# Mutating a helical minibinder against a Streptomyces GIY-YIG nuclease family protein

The starting design was an 88-residue helical minibinder that laid its third helix across a protein from the Streptomyces GIY-YIG nuclease family.

Target sequence: MLNHIPAGPHEPLVYFLRNGNRVKIGYTTNLSNRVAALSLTLKFVDLTLPGGRDLETVMHRRFAAERLDGTEWFVHSRRLREFIASELAKPTPDGADDDELIREATQHVTETQFASASMLQRRMRISFARAQHLMVQLEQRGIVGPLTGRGSTRAVIGHRPVAV

Starting binder: MSKKKKMIKETLKDLEKELEEAKKKILSYADDEVKEYVMDKKFLGEYNLEEAFEYFLKNGNDNALYYGLKILDILAEIEHLKKLLKEQ

Backbone model:
């Protein structure tokens, strides 16, 4: 369950970082620095969960069959992909945080009159996977249309937002 | 230059940089069949970037899918922003 990727130090997070057909499952209190140390960017973080070493251990045990021996890297199996998708589909622990992300995404889409996961990822500093999930949520709310067939783009359906 | 026009041009700059990074990444994950397709198209003088990335999406691995979707999103946004600049 993750809505934002923090830019600086933060409470412990367990992160799922994709590189190729592999996923690193680790924990950190500074995700930006950790990802940069691996010569990757925050865009490859598919999921973060609030928690530290104990949660990391649980995740490592859960996906032990996918683990590459002697490492914290795991094969990007169907089982791992389904877990990540399931966690992203859950509401945040605070429903206000989820609603705030949807409101922010709506603002970006209506301001730009353009809708894609890449655009949301860039403007909101979230993972591509989270941005794709937000696009589904925007479609369910009638703010954007179905996938156009070009990348993750969708038509902007919503009218200019009513001023709050 | 208007404030809105300047912001659009800065966004275009960021998108062009991101596009080049994504292009490099997708090539590092392309398998031999995808690489041969690109080489054949270039030899025949028929190479088209968007068509090549659509081929990568259809015939690539999971990373090629991710970068392919991202490249197509970036290209679409660039076209959108350039259209907005013309309307001003």
């Amino acid at each position: 369950m993750l809505n934002h990727i923090p830019a600086g130090p933060h409470e412990p997070l367990v992160y799922f970082l994709r590189n190729g057909n592999r996923v690193k499952i680790g924990y950190t209190t500074n995700l930006s620095n950790r990802v940069a140390a691996l010569s990757l960017t925050l865009k490859f973080v598919d999921l973060t969960l609030p928690g530290g070493r104990d949660l990391e251990t649980v995740m490592h045990r859960r996906f032990a069959a996918e683990r590459l021996d002697g490492t914290e890297w795991f094969v990007h199996s169907r089982r791992l992909r389904e877990f990540i998708a399931s966690e992203l589909a859950k509401p945040t622990p605070d429903g206000a945080d989820d609603d705030e992300l949807i409101r922010e995404a709506t603002q970006h889409v209506t301001e730009t009159q353009f809708a894609s996961a890449s655009m949301l990822q860039r403007r909101m500093r979230i993972s591509f996977a989270r941005a794709q999930h937000l696009m589904v949520q925007l479609e369910q709310r009638g703010i954007v249309g179905p996938l156009t067939g070009r990348g993750s783009t969708r038509a902007v359906i919503g009218h200019r937002p009513v001023a709050v | 230059m208007s404030k809105k026009k300047k912001m659009i041009k800065e966004t275009l700059k960021d998108l062009e940089k991101e596009l080049e990074e994504a292009k490099k990444k997708i090539l590092s994950y392309a398998d031999d069949e995808v690489k041969e397709y690109v080489m054949d198209k270039k030899f025949l003088g028929e190479y088209n970037l968007e068509e090549a990335f659509e081929y990568f999406l259809k015939n690539g691995n999971d990373n090629a899918l991710y970068y392919g979707l991202k490249i197509l999103d970036i290209l679409a946004e660039i076209e959108h922003l350039k259209k907005l600049l013309k309307e001003q």

Helix 3 ran from target F128 past S118 and the R150–S152 loop to F114. Binder Y29, D62, N63 and Y67 reached a second area, around target G20, F44 and R81. All structures and binding effects here were computed, and none was tested experimentally. Each round mutated the best design so far, called the parent.

## Round 1: N63D

Binder N63, in helix 3, rested against target G20. The predicted effect of N63D on binding was an improvement, and the variant became the parent. D63 only grazed target R18 and N21, though a negative charge near that arginine may have helped.

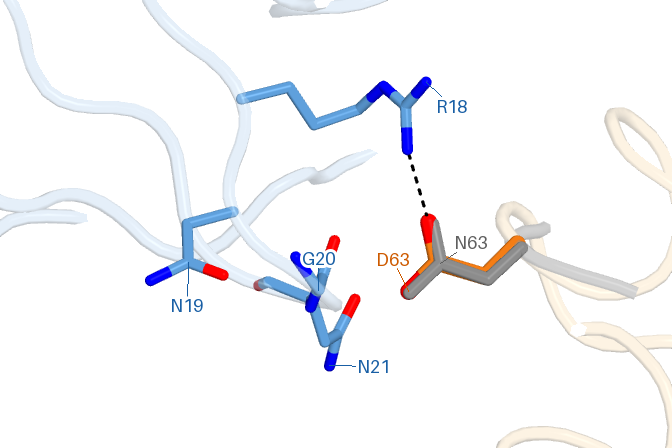
N63D near target R18, G20 and N21, with the old side chain gray, the new one orange and target residues blue. Dashes in these pictures mark polar contacts in a single prediction; the description keeps to bonds found in a majority of the models.

## Round 2: L69S

Binder L69, in helix 3, lay against target F128 and G151. With L69S installed, the binder was predicted to be about equivalent, so leucine stayed. Serine kept the F128 contact without reaching G151, suggesting that leucine's full bulk was dispensable.

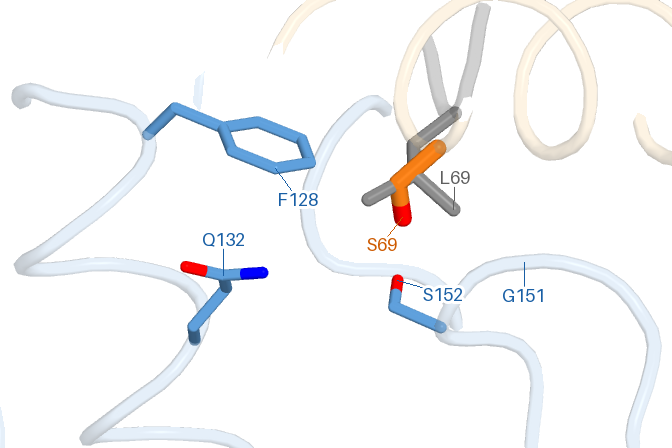
L69S beside target F128 and G151.

## Round 3: D62R

Binder D62, in helix 3, formed a salt bridge with target R81. The computed outcome of D62R was a large loss. No reliable pose emerged, plausibly because an attractive pair had become two repelling arginines.

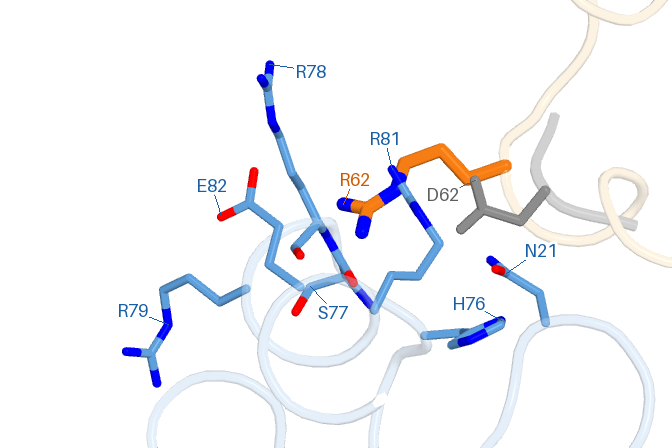
D62R overlaid on the parent's pose near target R79, R81 and E82.

## Round 4: E18A

Binder E18, in helix 1, brushed target S118 and R122. For E18A, the modeled result was a loss relative to the parent. Alanine made no lasting contact, and removing the acid probably gave up some attraction to R122.

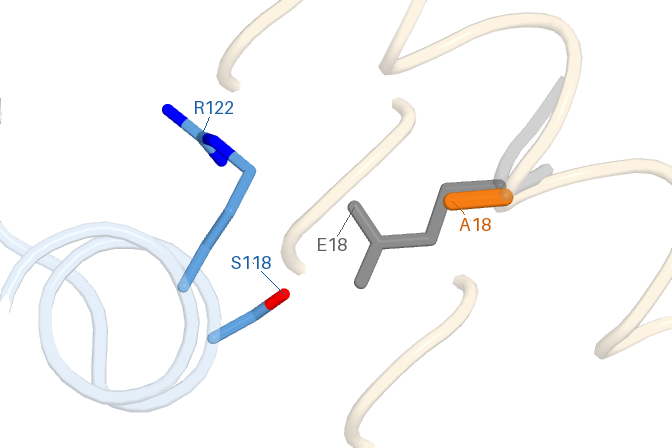
E18A near target S118 and R122.

## Round 5: E18K

The same glutamate, at the fringe of target S118 and R122, next became lysine. The predicted effect was a large reduction in binding, with no dependable pose. A positive charge facing R122 would explain why this fared worse than alanine.

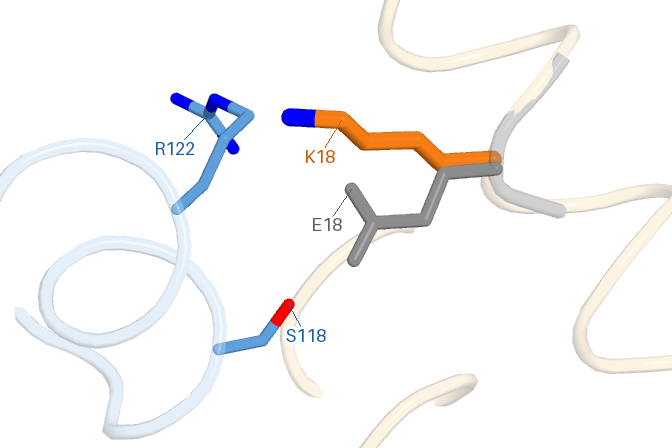
E18K overlaid on the parent's pose near target S118 and R122.

## Round 6: A76F

Binder A76, in helix 3, sat against target F114 and R150. With A76F installed, the binder was expected to match the parent, and alanine stayed. The ring kept both contacts and added target T153, so there was apparently room for it but little reward.

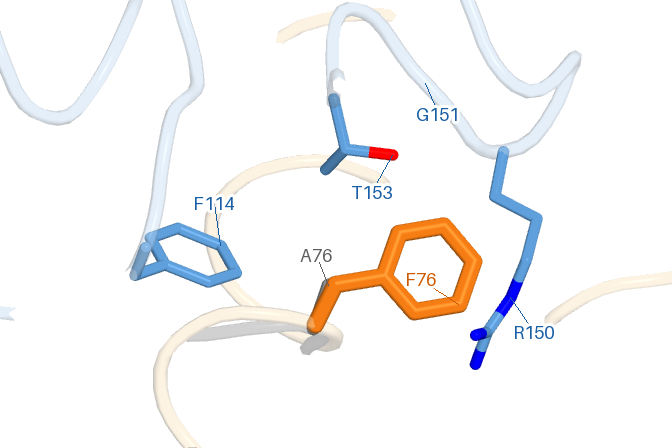
A76F among target F114, R150 and T153.

## Round 7: I74L

Binder I74, in helix 3, just reached target S118. The computed outcome of I74L was essentially no change, and it was not kept. The pose shifted, but leucine grazed S118 too, as might be expected of similar side chains at a marginal contact.

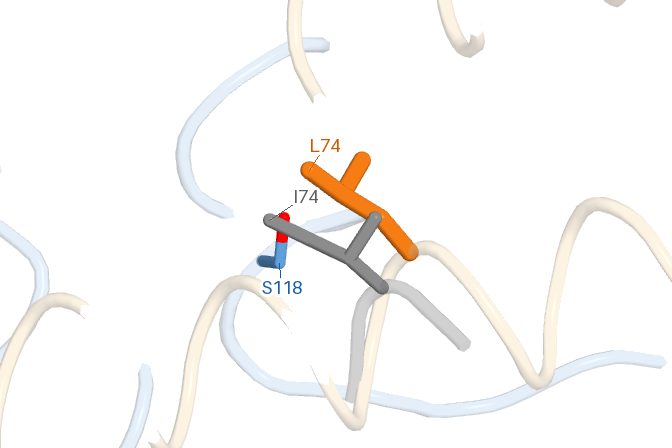
I74L next to target S118.

## Round 8: E77D

Binder E77, in helix 3, lay along target F114 and M119 and formed a salt bridge with R122. For E77D, the modeled result was a large loss against the parent. The complex had no trustworthy pose. Aspartate keeps the charge but is one carbon shorter, perhaps too short to cover the hydrophobic pair and reach R122.

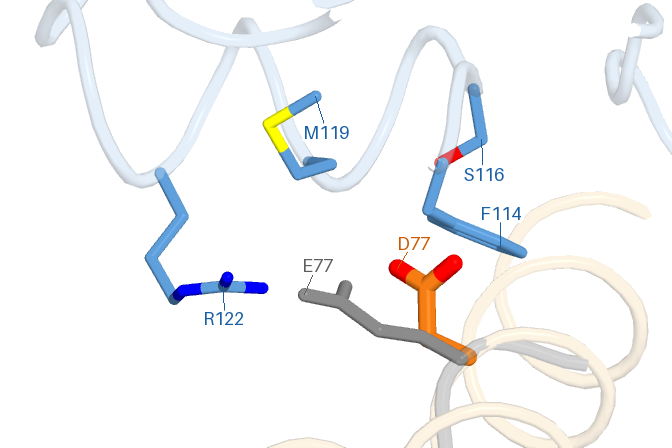
E77D overlaid on the parent's pose near target F114, M119 and R122.

## Round 9: H80R

Binder H80, late in helix 3, hydrogen-bonded to the backbone of target T112 and leaned on F114. The predicted effect of H80R was a large reduction in binding. No convincing pose was found. Long, flexible arginine probably could not reproduce the way a compact ring served both contacts.

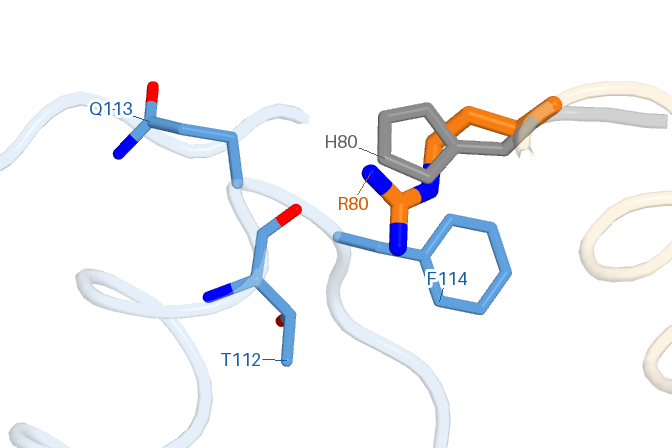
H80R overlaid on the parent's pose near target T112, Q113 and F114.

## Round 10: E77L

Binder E77, with its contacts to target F114, M119 and R122, now became leucine. With E77L installed, the binder was predicted to be inferior. Leucine touched target F114, S118 and M119, but the pose moved. Binder T11 met R122, and binder D14 and E18 formed salt bridges with it, while binder L69, L72 and D73 lost their packing on target F128, G151 and S118, respectively. Together with E77D, this suggested that the position needed both length and charge.

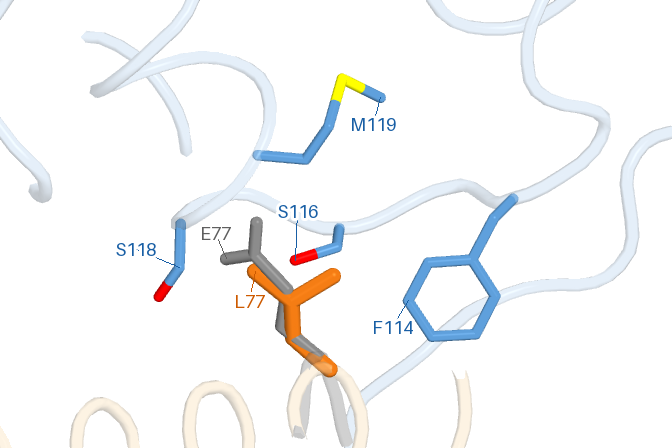
E77L against target F114, S118 and M119.

## Round 11: D73N

Binder D73, midway along helix 3, nestled among target S116, S118 and S152. It hydrogen-bonded to the backbones of S118 and S152 and to the S152 side chain. The computed outcome of D73N was a large loss, leaving no reliable pose. Asparagine is similar in size but swaps an accepting oxygen for a donor and drops the charge, likely a poor match for backbone NH groups.

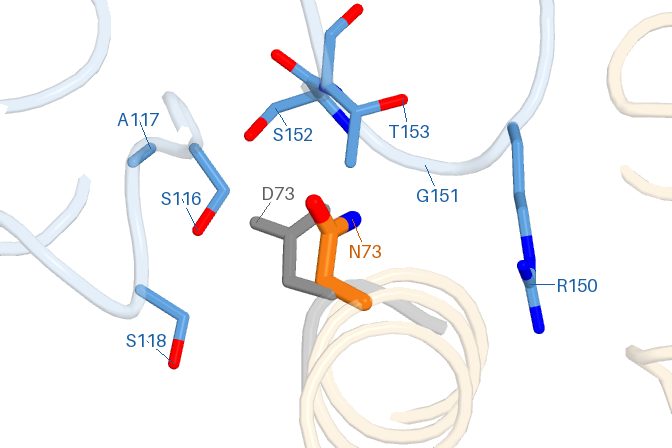
D73N overlaid on the parent's pose among target S116, S118 and S152.

## Round 12: E18D

Binder E18, lightly touching target S118 and R122, was shortened to aspartate. The modeled result was parity with the parent, so glutamate stayed. D18 still brushed R122. Across the substitutions here, negative charge seemed to matter more than length.

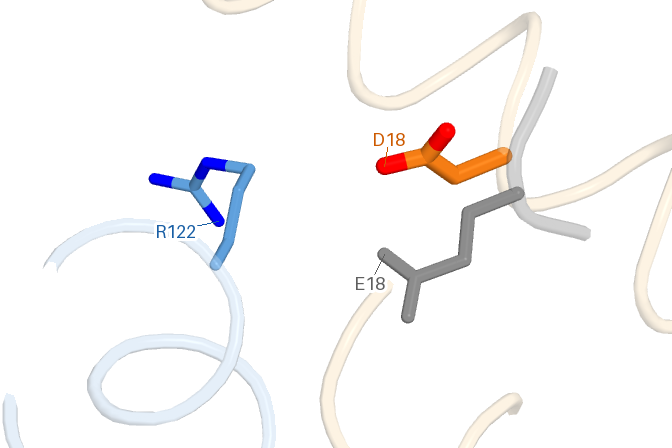
E18D near target R122.

## Round 13: F53N

Binder F53, in helix 2, had no persistent target contact. The predicted effect of F53N on binding was an improvement, and it joined N63D in the parent. N53 made no persistent contact either, so the contacts left this gain unexplained.

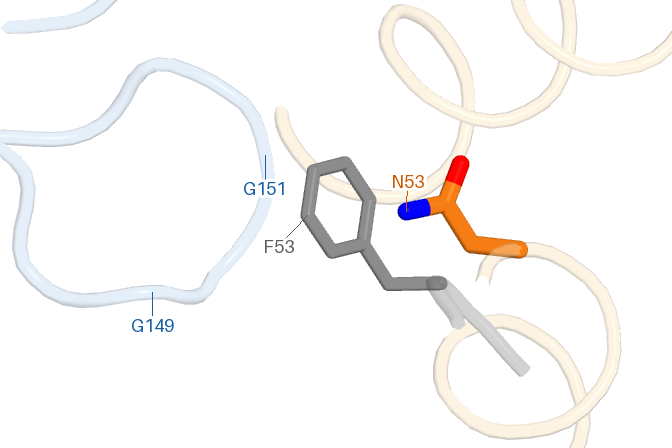
F53N with target G149 and G151.

## Round 14: Y66F

Binder Y66, in helix 3, rested on target F128. With Y66F installed, the binder was predicted to be far inferior. The pose shifted, F66 lay against target R18 instead, and binder A76 lost its contact with target R150. Only a hydroxyl had been removed, so that group may have helped orient the helix.

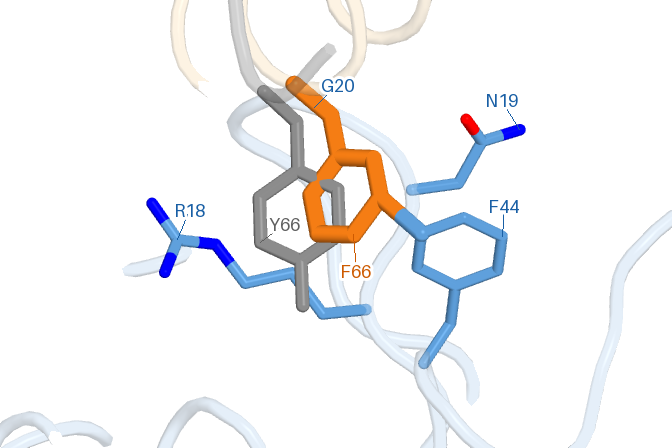
Y66F near target R18, G20 and F44.

## Round 15: L69F

In this parent, binder L69 contacted target F128. The computed outcome of L69F was a loss. The ring met target P9 and G151 instead of F128. Since serine had been tolerated earlier, excess bulk was the likelier problem.

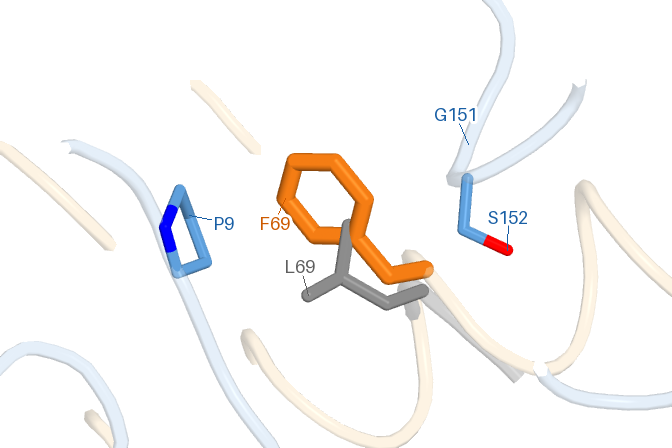
L69F near target P9, G151 and S152.

## Round 16: A76S

Binder A76, still against target F114 and R150, became serine. The modeled result was a large loss relative to the parent, with no credible pose. Given that phenylalanine had fit, polarity was a likelier cause than size, with serine's lower helix propensity perhaps contributing.

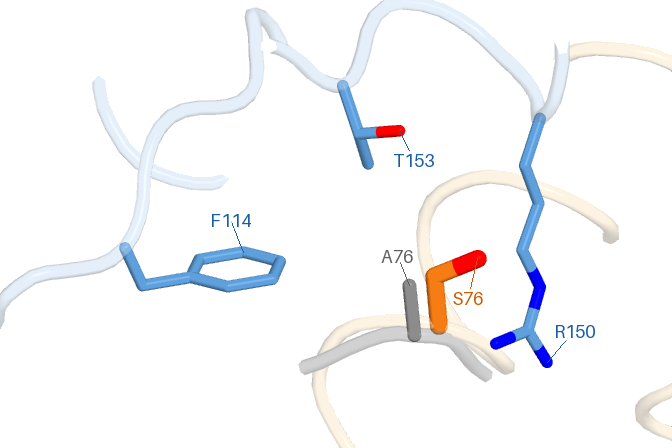
A76S overlaid on the parent's pose near target F114, R150 and T153.

## Round 17: E54K

Binder E54, in helix 2, made no lasting contact with the target. The predicted effect of E54K was an improvement, and it was carried forward. K54 also stayed clear, but binder loop residue E46 gained a salt bridge to target R150. The charge reversal may have acted indirectly by favoring that pairing.

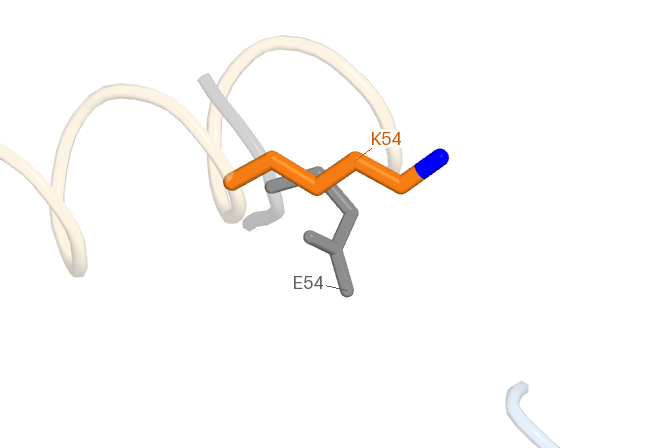
E54K, with no target residue close enough to draw.

## Round 18: K9L

Binder K9, in helix 1, had no stable target contact. With K9L installed, the binder was predicted to be inferior, and lysine stayed. L9 made no stable contact either, yet the bridge from binder E46 to target R150 disappeared. The contacts did not show how the two changes were linked.

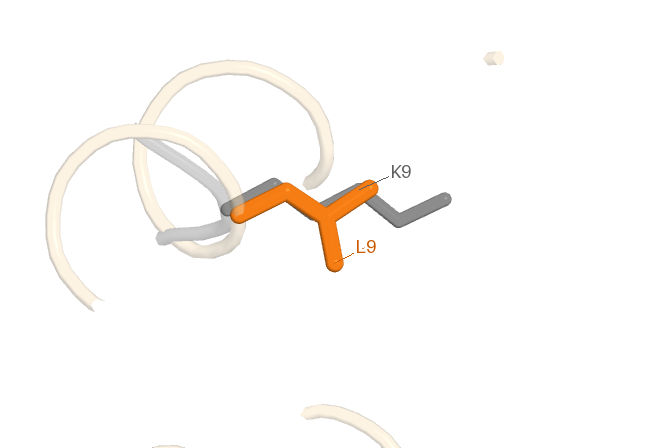
K9L, with no target residue close enough to draw.

## The resulting design

The best design carried F53N, E54K and N63D, and was predicted to bind far better than the start, with a confidently modeled interface.

Final binder: MSKKKKMIKETLKDLEKELEEAKKKILSYADDEVKEYVMDKKFLGEYNLEEANKYFLKNGNDDALYYGLKILDILAEIEHLKKLLKEQ

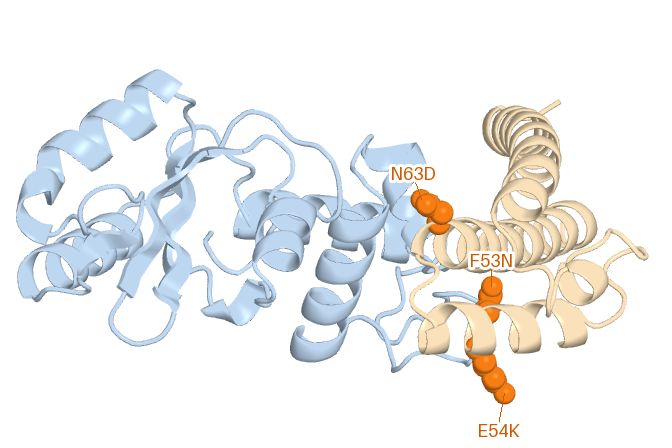
The whole final complex, with the target pale blue, the binder pale orange and the mutated side chains as orange spheres.

## What this target wants from a binder

The predictions favored a helix lying across target F114, S116–R122, F128 and R150–S152. Its most demanding positions were binder D73, a carboxylate for the serine cluster; E77, an acid long enough to cover F114 and M119 and reach R122; H80, a ring donating to the T112 backbone; and Y66, a tyrosine on F128. In the final model, binder Y66 and K70 both hydrogen-bonded to target Q121. Binder position 76 suited a nonpolar side chain, small or large, while 69 accepted leucine or serine but did worse with phenylalanine.

Around that core, the models favored acids facing the target's arginines: binder position 18 near R122, E46 and E79 at R150, and, in earlier poses, D62 at R81 and D63 near R18. They disfavored positive charge at binder positions 18, 62 and 80, serine at 76, and even the conservative swaps Y66F, D73N and E77D. The predicted gains all came from the edge of the interface or outside it, so they favored leaving the core intact and exploring around it.